Biochemist: The target is a STAS/SEC14 domain-containing protein from Hymenobacter, and the binder is a nanobody.

Target sequence: MSPSTIYFQSAAGLVLEHTLDRYAELRYLPSKRQPGELATLLTQLGRLLLARGWHKFLSDNRQMTPYSADEKQWFTSQWLPGLVPRPNPLTGVVILPEQVVARLSFLEMSMKAGGGSLRYRTFHELDEALAYLVATE

Starting design: EVQLVESGGGVVQPGGSLRLSCAASGFTISGYRLYWYRQAAGIERELIASIDDGGFTTYVDSVKGRFTISRDNSENTMYLQMNSLRAEDTGLYYCAAQYWDGEISSVYWGQGTLVTVSS

Here is the predicted structure of the unmutated complex.
């Protein structure tokens, strides 16, 4: 992992800037998220990416707790279609959640994404995810 | 023409076993994440198992230890081995395949095969 600085932080997670290697990182923490915290994290991620002109990010979802019903609705209706400001196109390199419920929910929501310019590529291990991220334009 | 075709469904007694197959044609399953879904009467379709291109499997708690998802890329087919079947496993079983390389998510669905667990 390259050096990083914190762009945004909450109880739900971190948005990190990897300036030298030119990518953003979203890192979820194991806390139970309060209403709006997921949306805030992704909104801040989108803002960082736009400010830097970056089109790829690492999402470390390993410690992510299960999605609430409201979170699933927001993710599929706002984030995946690109209604939250972020670059187009955008590649998300995801390390899947360790918790089974969170992992299957993410996979299922991604199957409902259509028409957007967001791509997700998923991995189980950090090293594989980083290798893919470095090779991605 | 792209197709996924499930087979192997049927009627079985509680405690019995069935092996479902999902044969792909019109594309190769290499590079795809594969899924099994189950739908009981009056309930939304639920994802119960997935297997990625590298063979990593994920199961919901209700089937873990009883069901095994597998893939055979050389035969272009995915399987679901169902053991220790219970009445609540009754439903229509669908396979699905999803390709993640590129901007457009391509998802292919099968038509389903019926599994009935009853005495």
């Amino acid at each position: 992992m390259s050096p990083s600085t914190i762009y945004f932080q909450s109880a739900a997670g971190l948005v990190l800037e990897h300036t030298l290697d030119r990518y953003a990182e979203l890192r979820y923490l194991p806390s139970k998220r309060q209403p709006g915290e997921l949306a805030t994290l992704l909104t801040q991620l989108g803002r960082l990416l736009l400010a830097r002109g970056w089109h790829k990010f690492l999402s470390d979802n390993r410690q992510m707790t299960p999605y609430s019903a409201d979170e699933k609705q927001w993710f599929t209706s706002q984030w995946l279609p690109g209604l939250v400001p972020r670059p187009n196109p955008l590649t998300g390199v995801v390390i899947l959640p360790e918790q089974v419920v969170a992992r299957l929910s993410f996979l299922e929501m991604s199957m409902k994404a259509g028409g957007g310019s967001l791509r997700y590529r998923t991995f189980h291990e950090l090293d594989e995810a980083l290798a893919y991220l470095v090779a991605t334009e | 023409e792209v197709q996924l075709v499930e087979s192997g469904g049927g009627v079985v007694q509680p405690g019995g076993s069935l092996r479902l197959s999902c044969a792909a044609s019109g594309f190769t399953i290499s590079g795809y994440r594969l899924y099994w879904y189950r739908q009981a009467a009056g309930i939304e379709r639920e994802l119960i198992a997935s297997i990625d291109d590298g063979g990593f499997t994920t199961y919901v708690d209700s089937v873990k230890g009883r069901f095994t998802i597998s893939r055979d890329n050389s035969e272009n087919t995915m399987y679901l081995q169902m053991n220790s079947l219970r009445a609540e496993d009754t439903g229509l079983y669908y396979c699905a395949a999803q390709y993640w390389d590129g901007e457009i998510s391509s998802v292919y669905w099968g038509q389903g095969t019926l599994v009935t667990v009853s005495s």

How does the nanobody sit?

Structural biologist: Every structure and binding effect we discuss is predicted by computation, not measured. Numbering runs sequentially along each chain, without an antibody scheme.

The nanobody covers a target helix, surrounding its M111 with Y35 from CDR1, Q98 and V107 from CDR3, and framework Y37 and W109. Framework L47 rests on target L104. CDR2 reaches target R103 and H124, with D52 hydrogen-bonding to the latter, while CDR3 extends to the target strand carrying R119.

Biochemist: Take that as the parent sequence. What about G to Y at position 102, E to S at 103 and V to L at 107?

Structural biologist: In CDR3, G102 grazes target R119, E103 lies against target S117 and R119, and V107 meets target M111. The variant is predicted to bind far worse. It has no reliable pose, so contacts cannot explain why.

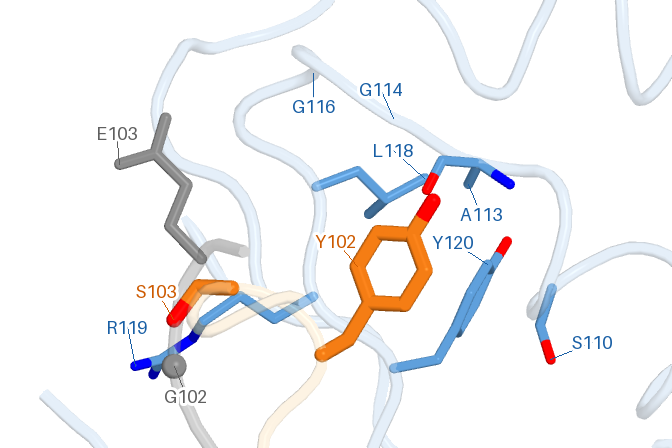
G to Y at 102 and E to S at 103, overlaid on the parent pose near target R119, with old side chains gray, new ones orange and target residues blue. The close-ups each come from a single predicted structure, whose polar contacts are dashed; the text counts only contacts that most of the models share.

Biochemist: And Y to I at position 59, Q to V at 98 and G to W at 102?

Structural biologist: Y59 in CDR2 brushes target V100 and L104, Q98 contacts target M111, and G102 skims target R119. The modelled interaction gets much weaker. Placement becomes uncertain, and no single mutation can be blamed.

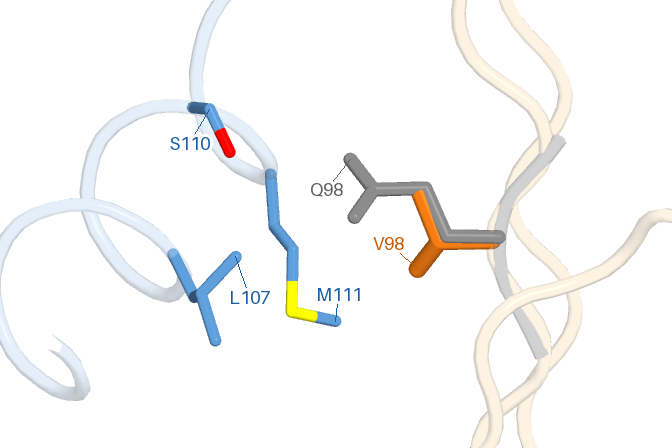
Q to V at 98, overlaid on the parent pose beside target L107, S110 and M111.

Biochemist: What about Q to F at position 98, E to L at 103 and S to I at 105?

Structural biologist: Q98 meets target M111, E103 meets target S117 and R119, and S105 lightly touches target S110 and A113. Predicted binding is far worse, with no dependable pose. Simply making CDR3 more hydrophobic seems insufficient.

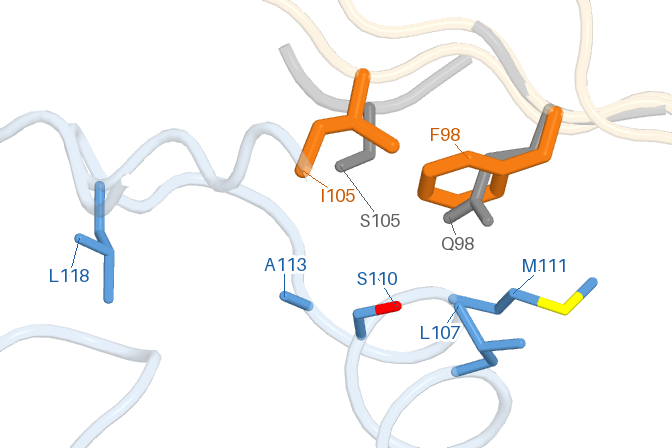
Q to F at 98 and S to I at 105, overlaid on the parent pose near target M111 and A113.

Biochemist: In CDR2, F to P at position 56, T to W at 58 and Y to M at 59?

Structural biologist: F56 leans on target H124, T58 hydrogen-bonds to target R103 and touches L104, and Y59 grazes the same helix. The modelled interaction becomes far weaker and the pose unclear. Proline might distort the loop, or tryptophan crowd the helix.

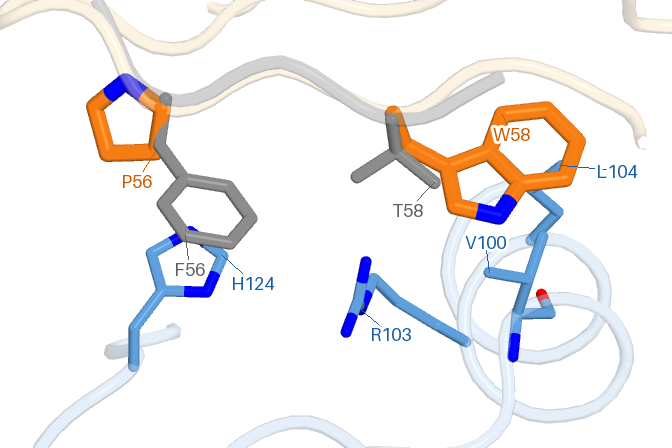
T to W at 58 and F to P at 56, overlaid on the parent pose near target R103, L104 and H124.

Biochemist: How about R to L at position 33, F to Y at 56 and Q to Y at 98?

Structural biologist: R33 in CDR1 lies on target L107 and hydrogen-bonds to target T122; F56 and Q98 contact target H124 and M111, respectively. This variant is predicted to bind much worse and lacks a trustworthy pose. Leucine's inability to make that hydrogen bond may contribute.

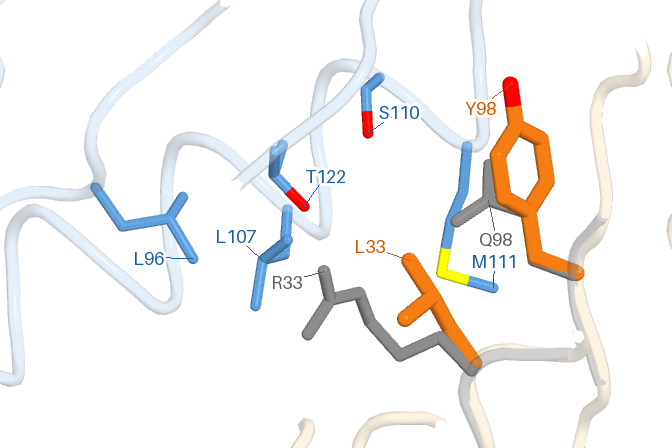
Q to Y at 98 and R to L at 33, overlaid on the parent pose near target L107, M111 and T122.

Biochemist: And R to Y at position 33, Y to H at 35 and F to P at 56?

Structural biologist: The original residues rest on target L107, M111 and H124, respectively. The modelled interaction gets weaker, with no settled placement. These mutations disturb separate patches, so the cause is unresolved.

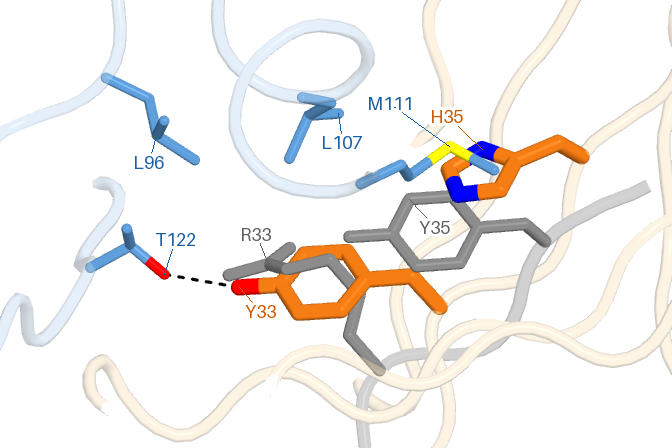
R to Y at 33 and Y to H at 35, near target L107, M111 and T122.

Biochemist: What does F to Q at position 56 do alone?

Structural biologist: It replaces the ring lying against target H124. Predicted binding gets far worse. No reliable pose emerges, but flexible, polar glutamine probably substitutes poorly for a flat aromatic surface against histidine.

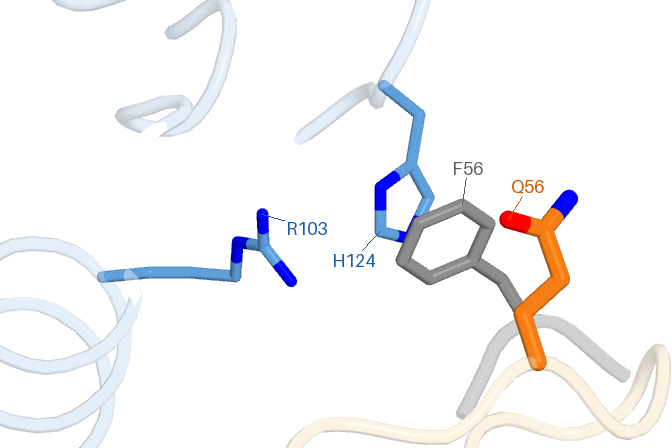
F to Q at 56, beside target R103 and H124.

Biochemist: Then F to N at position 56, W to Y at 100 and G to Y at 102?

Structural biologist: F56 contacts target H124, W100 in CDR3 meets target S110 and Y120, and G102 grazes target R119. The modelled interaction is much weaker, its geometry uncertain. Losing F56 might suffice, given the glutamine variant.

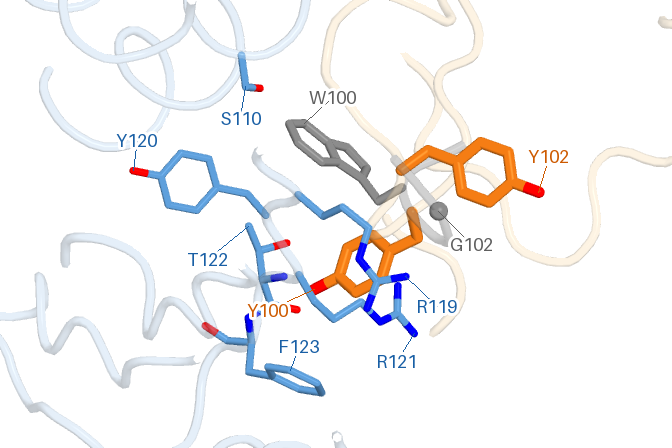
W to Y at 100 and G to Y at 102, overlaid on the parent pose near target S110, R119 and Y120.

Biochemist: And E to G at position 103?

Structural biologist: Binder E103 sits against target S117 and R119. The variant is predicted to bind better and becomes the parent sequence. Glycine only skims target R119, so contacts don't explain the gain; extra backbone freedom may help this loop settle.

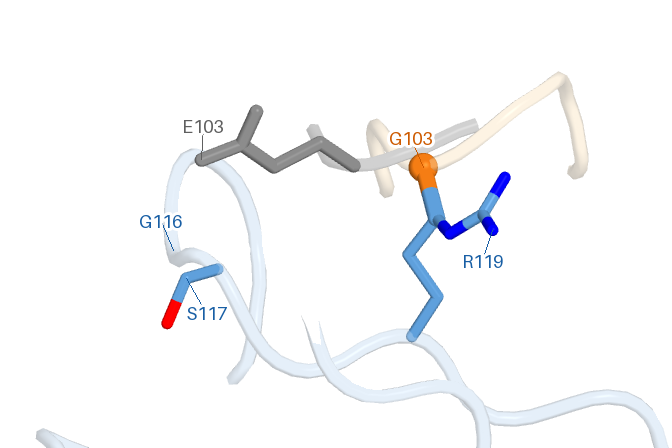
E to G at 103, beside target G116, S117 and R119.

Biochemist: What about R to W at position 33?

Structural biologist: Binder R33 spans target L107 and T122. The modelled interaction gets far weaker, leaving no credible pose. A rigid, bulky ring probably cannot reproduce arginine's slender reach and polar tip.

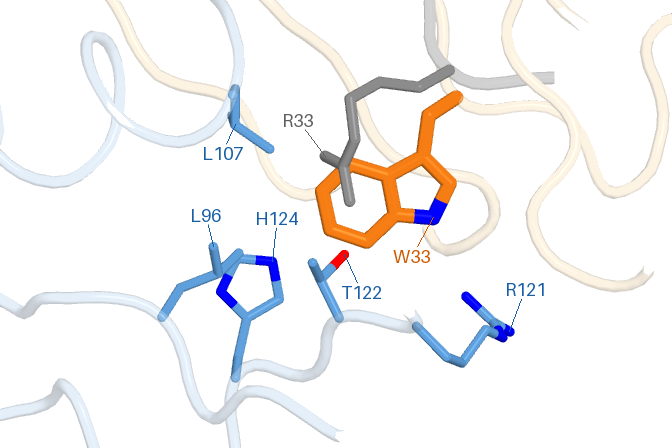
R to W at 33, near target L96, L107 and T122.

Biochemist: How about D to E at position 53, T to D at 58 and S to Q at 105?

Structural biologist: D53 in CDR2 has no steady contact, T58 hydrogen-bonds to target R103, and S105 brushes target S110 and the following loop. The modelled interaction gets stronger, making this the parent sequence.

E53 and D58 form salt bridges with target R121 and R103, respectively. Q105 hydrogen-bonds to the backbone of target S110 and touches G114, while binder V60 loses contact with target L104. Complementary charges and glutamine's longer reach plausibly help, though their shares are unknown.

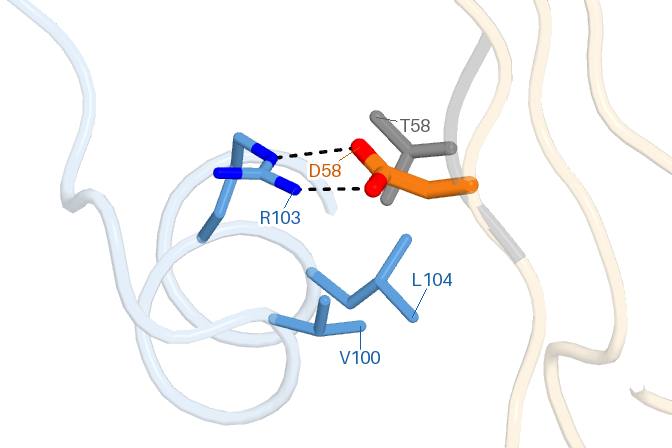
T to D at 58, beside target V100, R103 and L104.

Biochemist: And F to Y at position 56, D to S at 58 and W to Y at 100?

Structural biologist: Here F56 touches target R103 and H124, D58 pairs with target R103, and W100 lies on target R119 and Y120. The variant is predicted to bind worse. Y56 retains only target H124, S58 hydrogen-bonds to target R103, and Y100 shifts to hydrogen-bond with target R121. Losing the salt bridge or the earlier aromatic packing could be responsible.

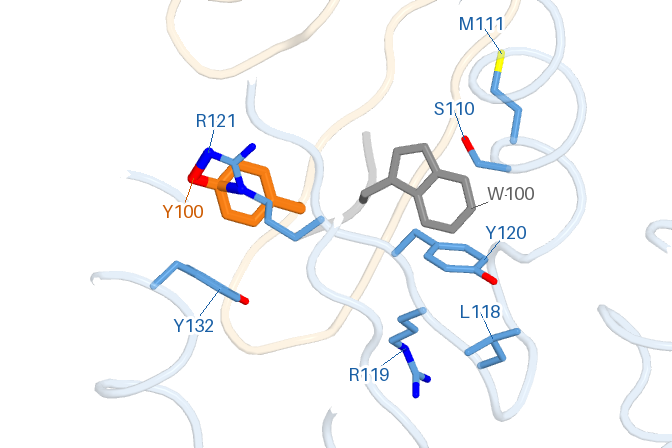
W to Y at 100, near target R119, Y120 and R121.

Biochemist: What about S to M at position 50?

Structural biologist: This small CDR2 residue just reaches target L104 and L107. Predicted binding is much worse, and the pose is undetermined. Despite the hydrophobic neighbours, there may be no room for methionine.

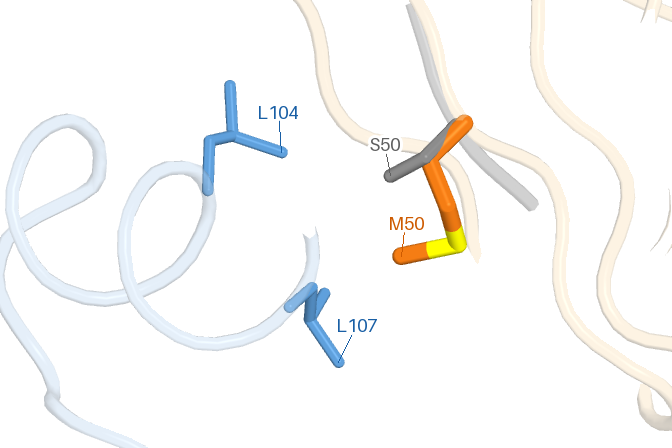
S to M at 50, beside target L104 and L107.

Biochemist: Then Q to P at position 98, W to K at 100 and G to E at 103?

Structural biologist: In this parent, Q98 hydrogen-bonds to target S110 and touches M111, W100 covers target R119 and Y120, and G103 makes a backbone hydrogen bond with target R119. The modelled interaction gets stronger, and all three mutations carry forward.

P98 still meets target M111, K100 puts a like charge near target R119, and E103 makes only glancing contacts. Binder Y37 gains a hydrogen bond to target E108, while R33 loses its bond to target T122 and W109 leaves target M111. These contacts don't readily explain the gain; proline may favorably stiffen CDR3, but no variant isolates it.

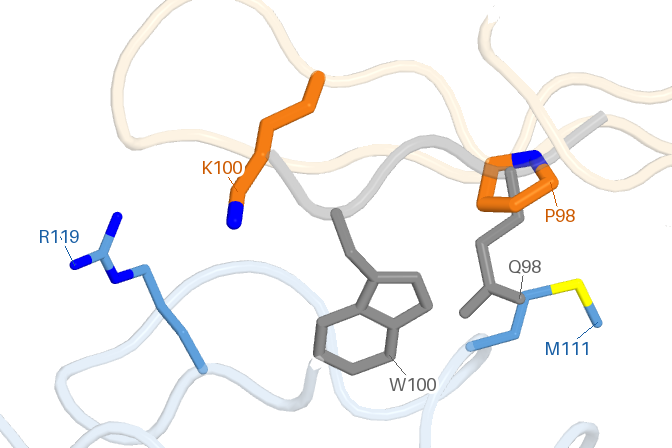
W to K at 100 and Q to P at 98, near target M111 and R119, with the old binder overlaid on the new pose.

Biochemist: What about S to R at position 30, G to E at 54 and K to W at 100?

Structural biologist: S30 in CDR1 and G54 in CDR2 have no persistent contacts, and K100 sits near target R119. Predicted binding is essentially unchanged, so the parent sequence stays. W100 rests on target R119, while R30 and E54 remain unengaged. The mutations may be neutral or offset one another.

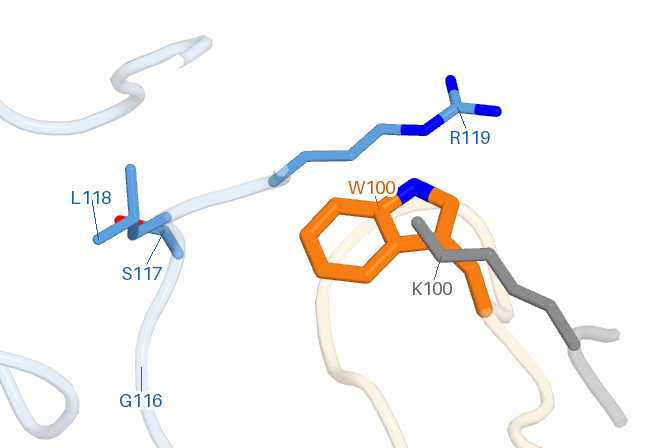
K to W at 100, near target S117, L118 and R119.

Biochemist: And D to T at position 58, Q to N at 105 and S to K at 106?

Structural biologist: D58 pairs with target R103, Q105 now hydrogen-bonds to the backbone of target M111 and touches G114, and S106 has no steady partner. The modelled interaction gets far weaker, without a convincing pose. Removing the negative charge and shortening the amide side chain are plausible causes, though the lysine could also matter.

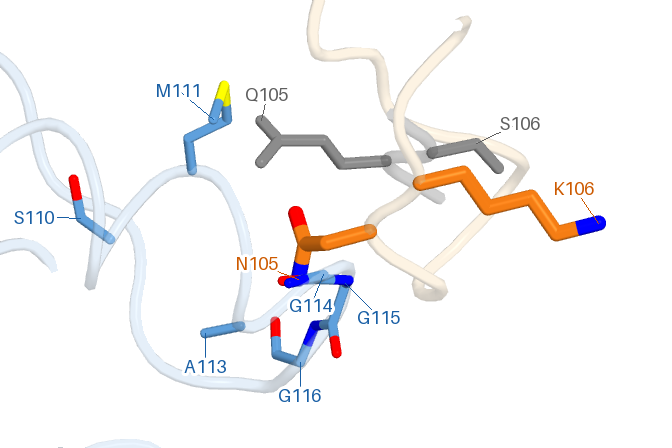
Q to N at 105 and S to K at 106, overlaid on the parent pose near target S110, M111 and G114.

Biochemist: How about Y to L at position 99 and K to W at 100?

Structural biologist: Y99 in CDR3 has no lasting contact, and K100 faces the positive charge of target R119. This variant is predicted to bind better and becomes the parent sequence. W100 lies against target R119, F56 gains contact with target R103, and L99 stays unengaged. Replacing repulsion with aromatic packing looks helpful, but the same mutation brings no net gain alongside R30 and E54, so L99 may contribute indirectly.

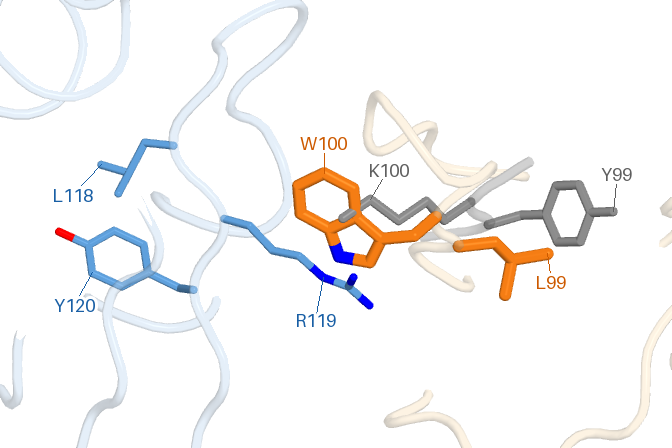
K to W at 100 and Y to L at 99, near target L118, R119 and Y120.

Biochemist: Which design ranks highest overall?

Structural biologist: That variant does: EVQLVESGGGVVQPGGSLRLSCAASGFTISGYRLYWYRQAAGIERELIASIDEGGFTDYVDSVKGRFTISRDNSENTMYLQMNSLRAEDTGLYYCAAPLWDGEIQSVYWGQGTLVTVSS

It has a confidently modelled interface and is predicted to bind far better than the start. It carries D to E at position 53, T to D at 58, Q to P at 98, Y to L at 99 and S to Q at 105.

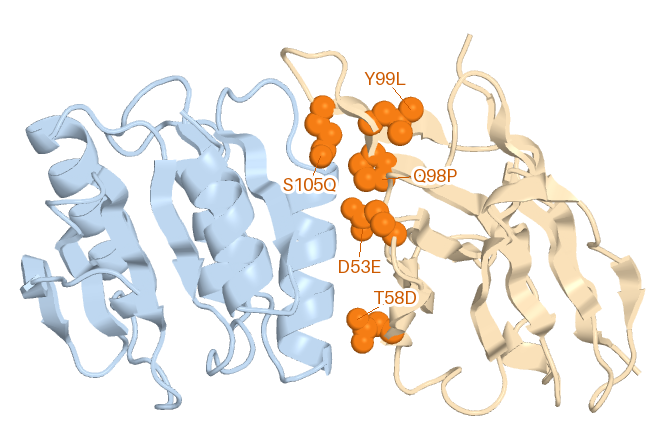
The whole final complex, with the target pale blue, the binder pale orange and side chains that differ from the start as orange spheres.

Biochemist: So what does this target want from a binder?

Structural biologist: The predictions favor aromatic and nonpolar side chains around target M111, supplied by Y35, Y37, P98 and V107, with L47 against target L104. Around that core, they favor slender R33 on target L107, aromatic F56 and hydrogen-bonding D52 at target H124, and W100 against target R119. Acidic D58 complements target R103, Y37 hydrogen-bonds to target E108, and the long amide of Q105 reaches the backbone of target S110 and M111. E53 is retained, although its salt bridge is not among the final contacts.

Many of these preferences rest on contacts or grouped mutations. The clearest predicted penalties come from single mutations, which argue against tryptophan at binder position 33, methionine's bulk at 50, and trading the ring at 56 for a polar amide.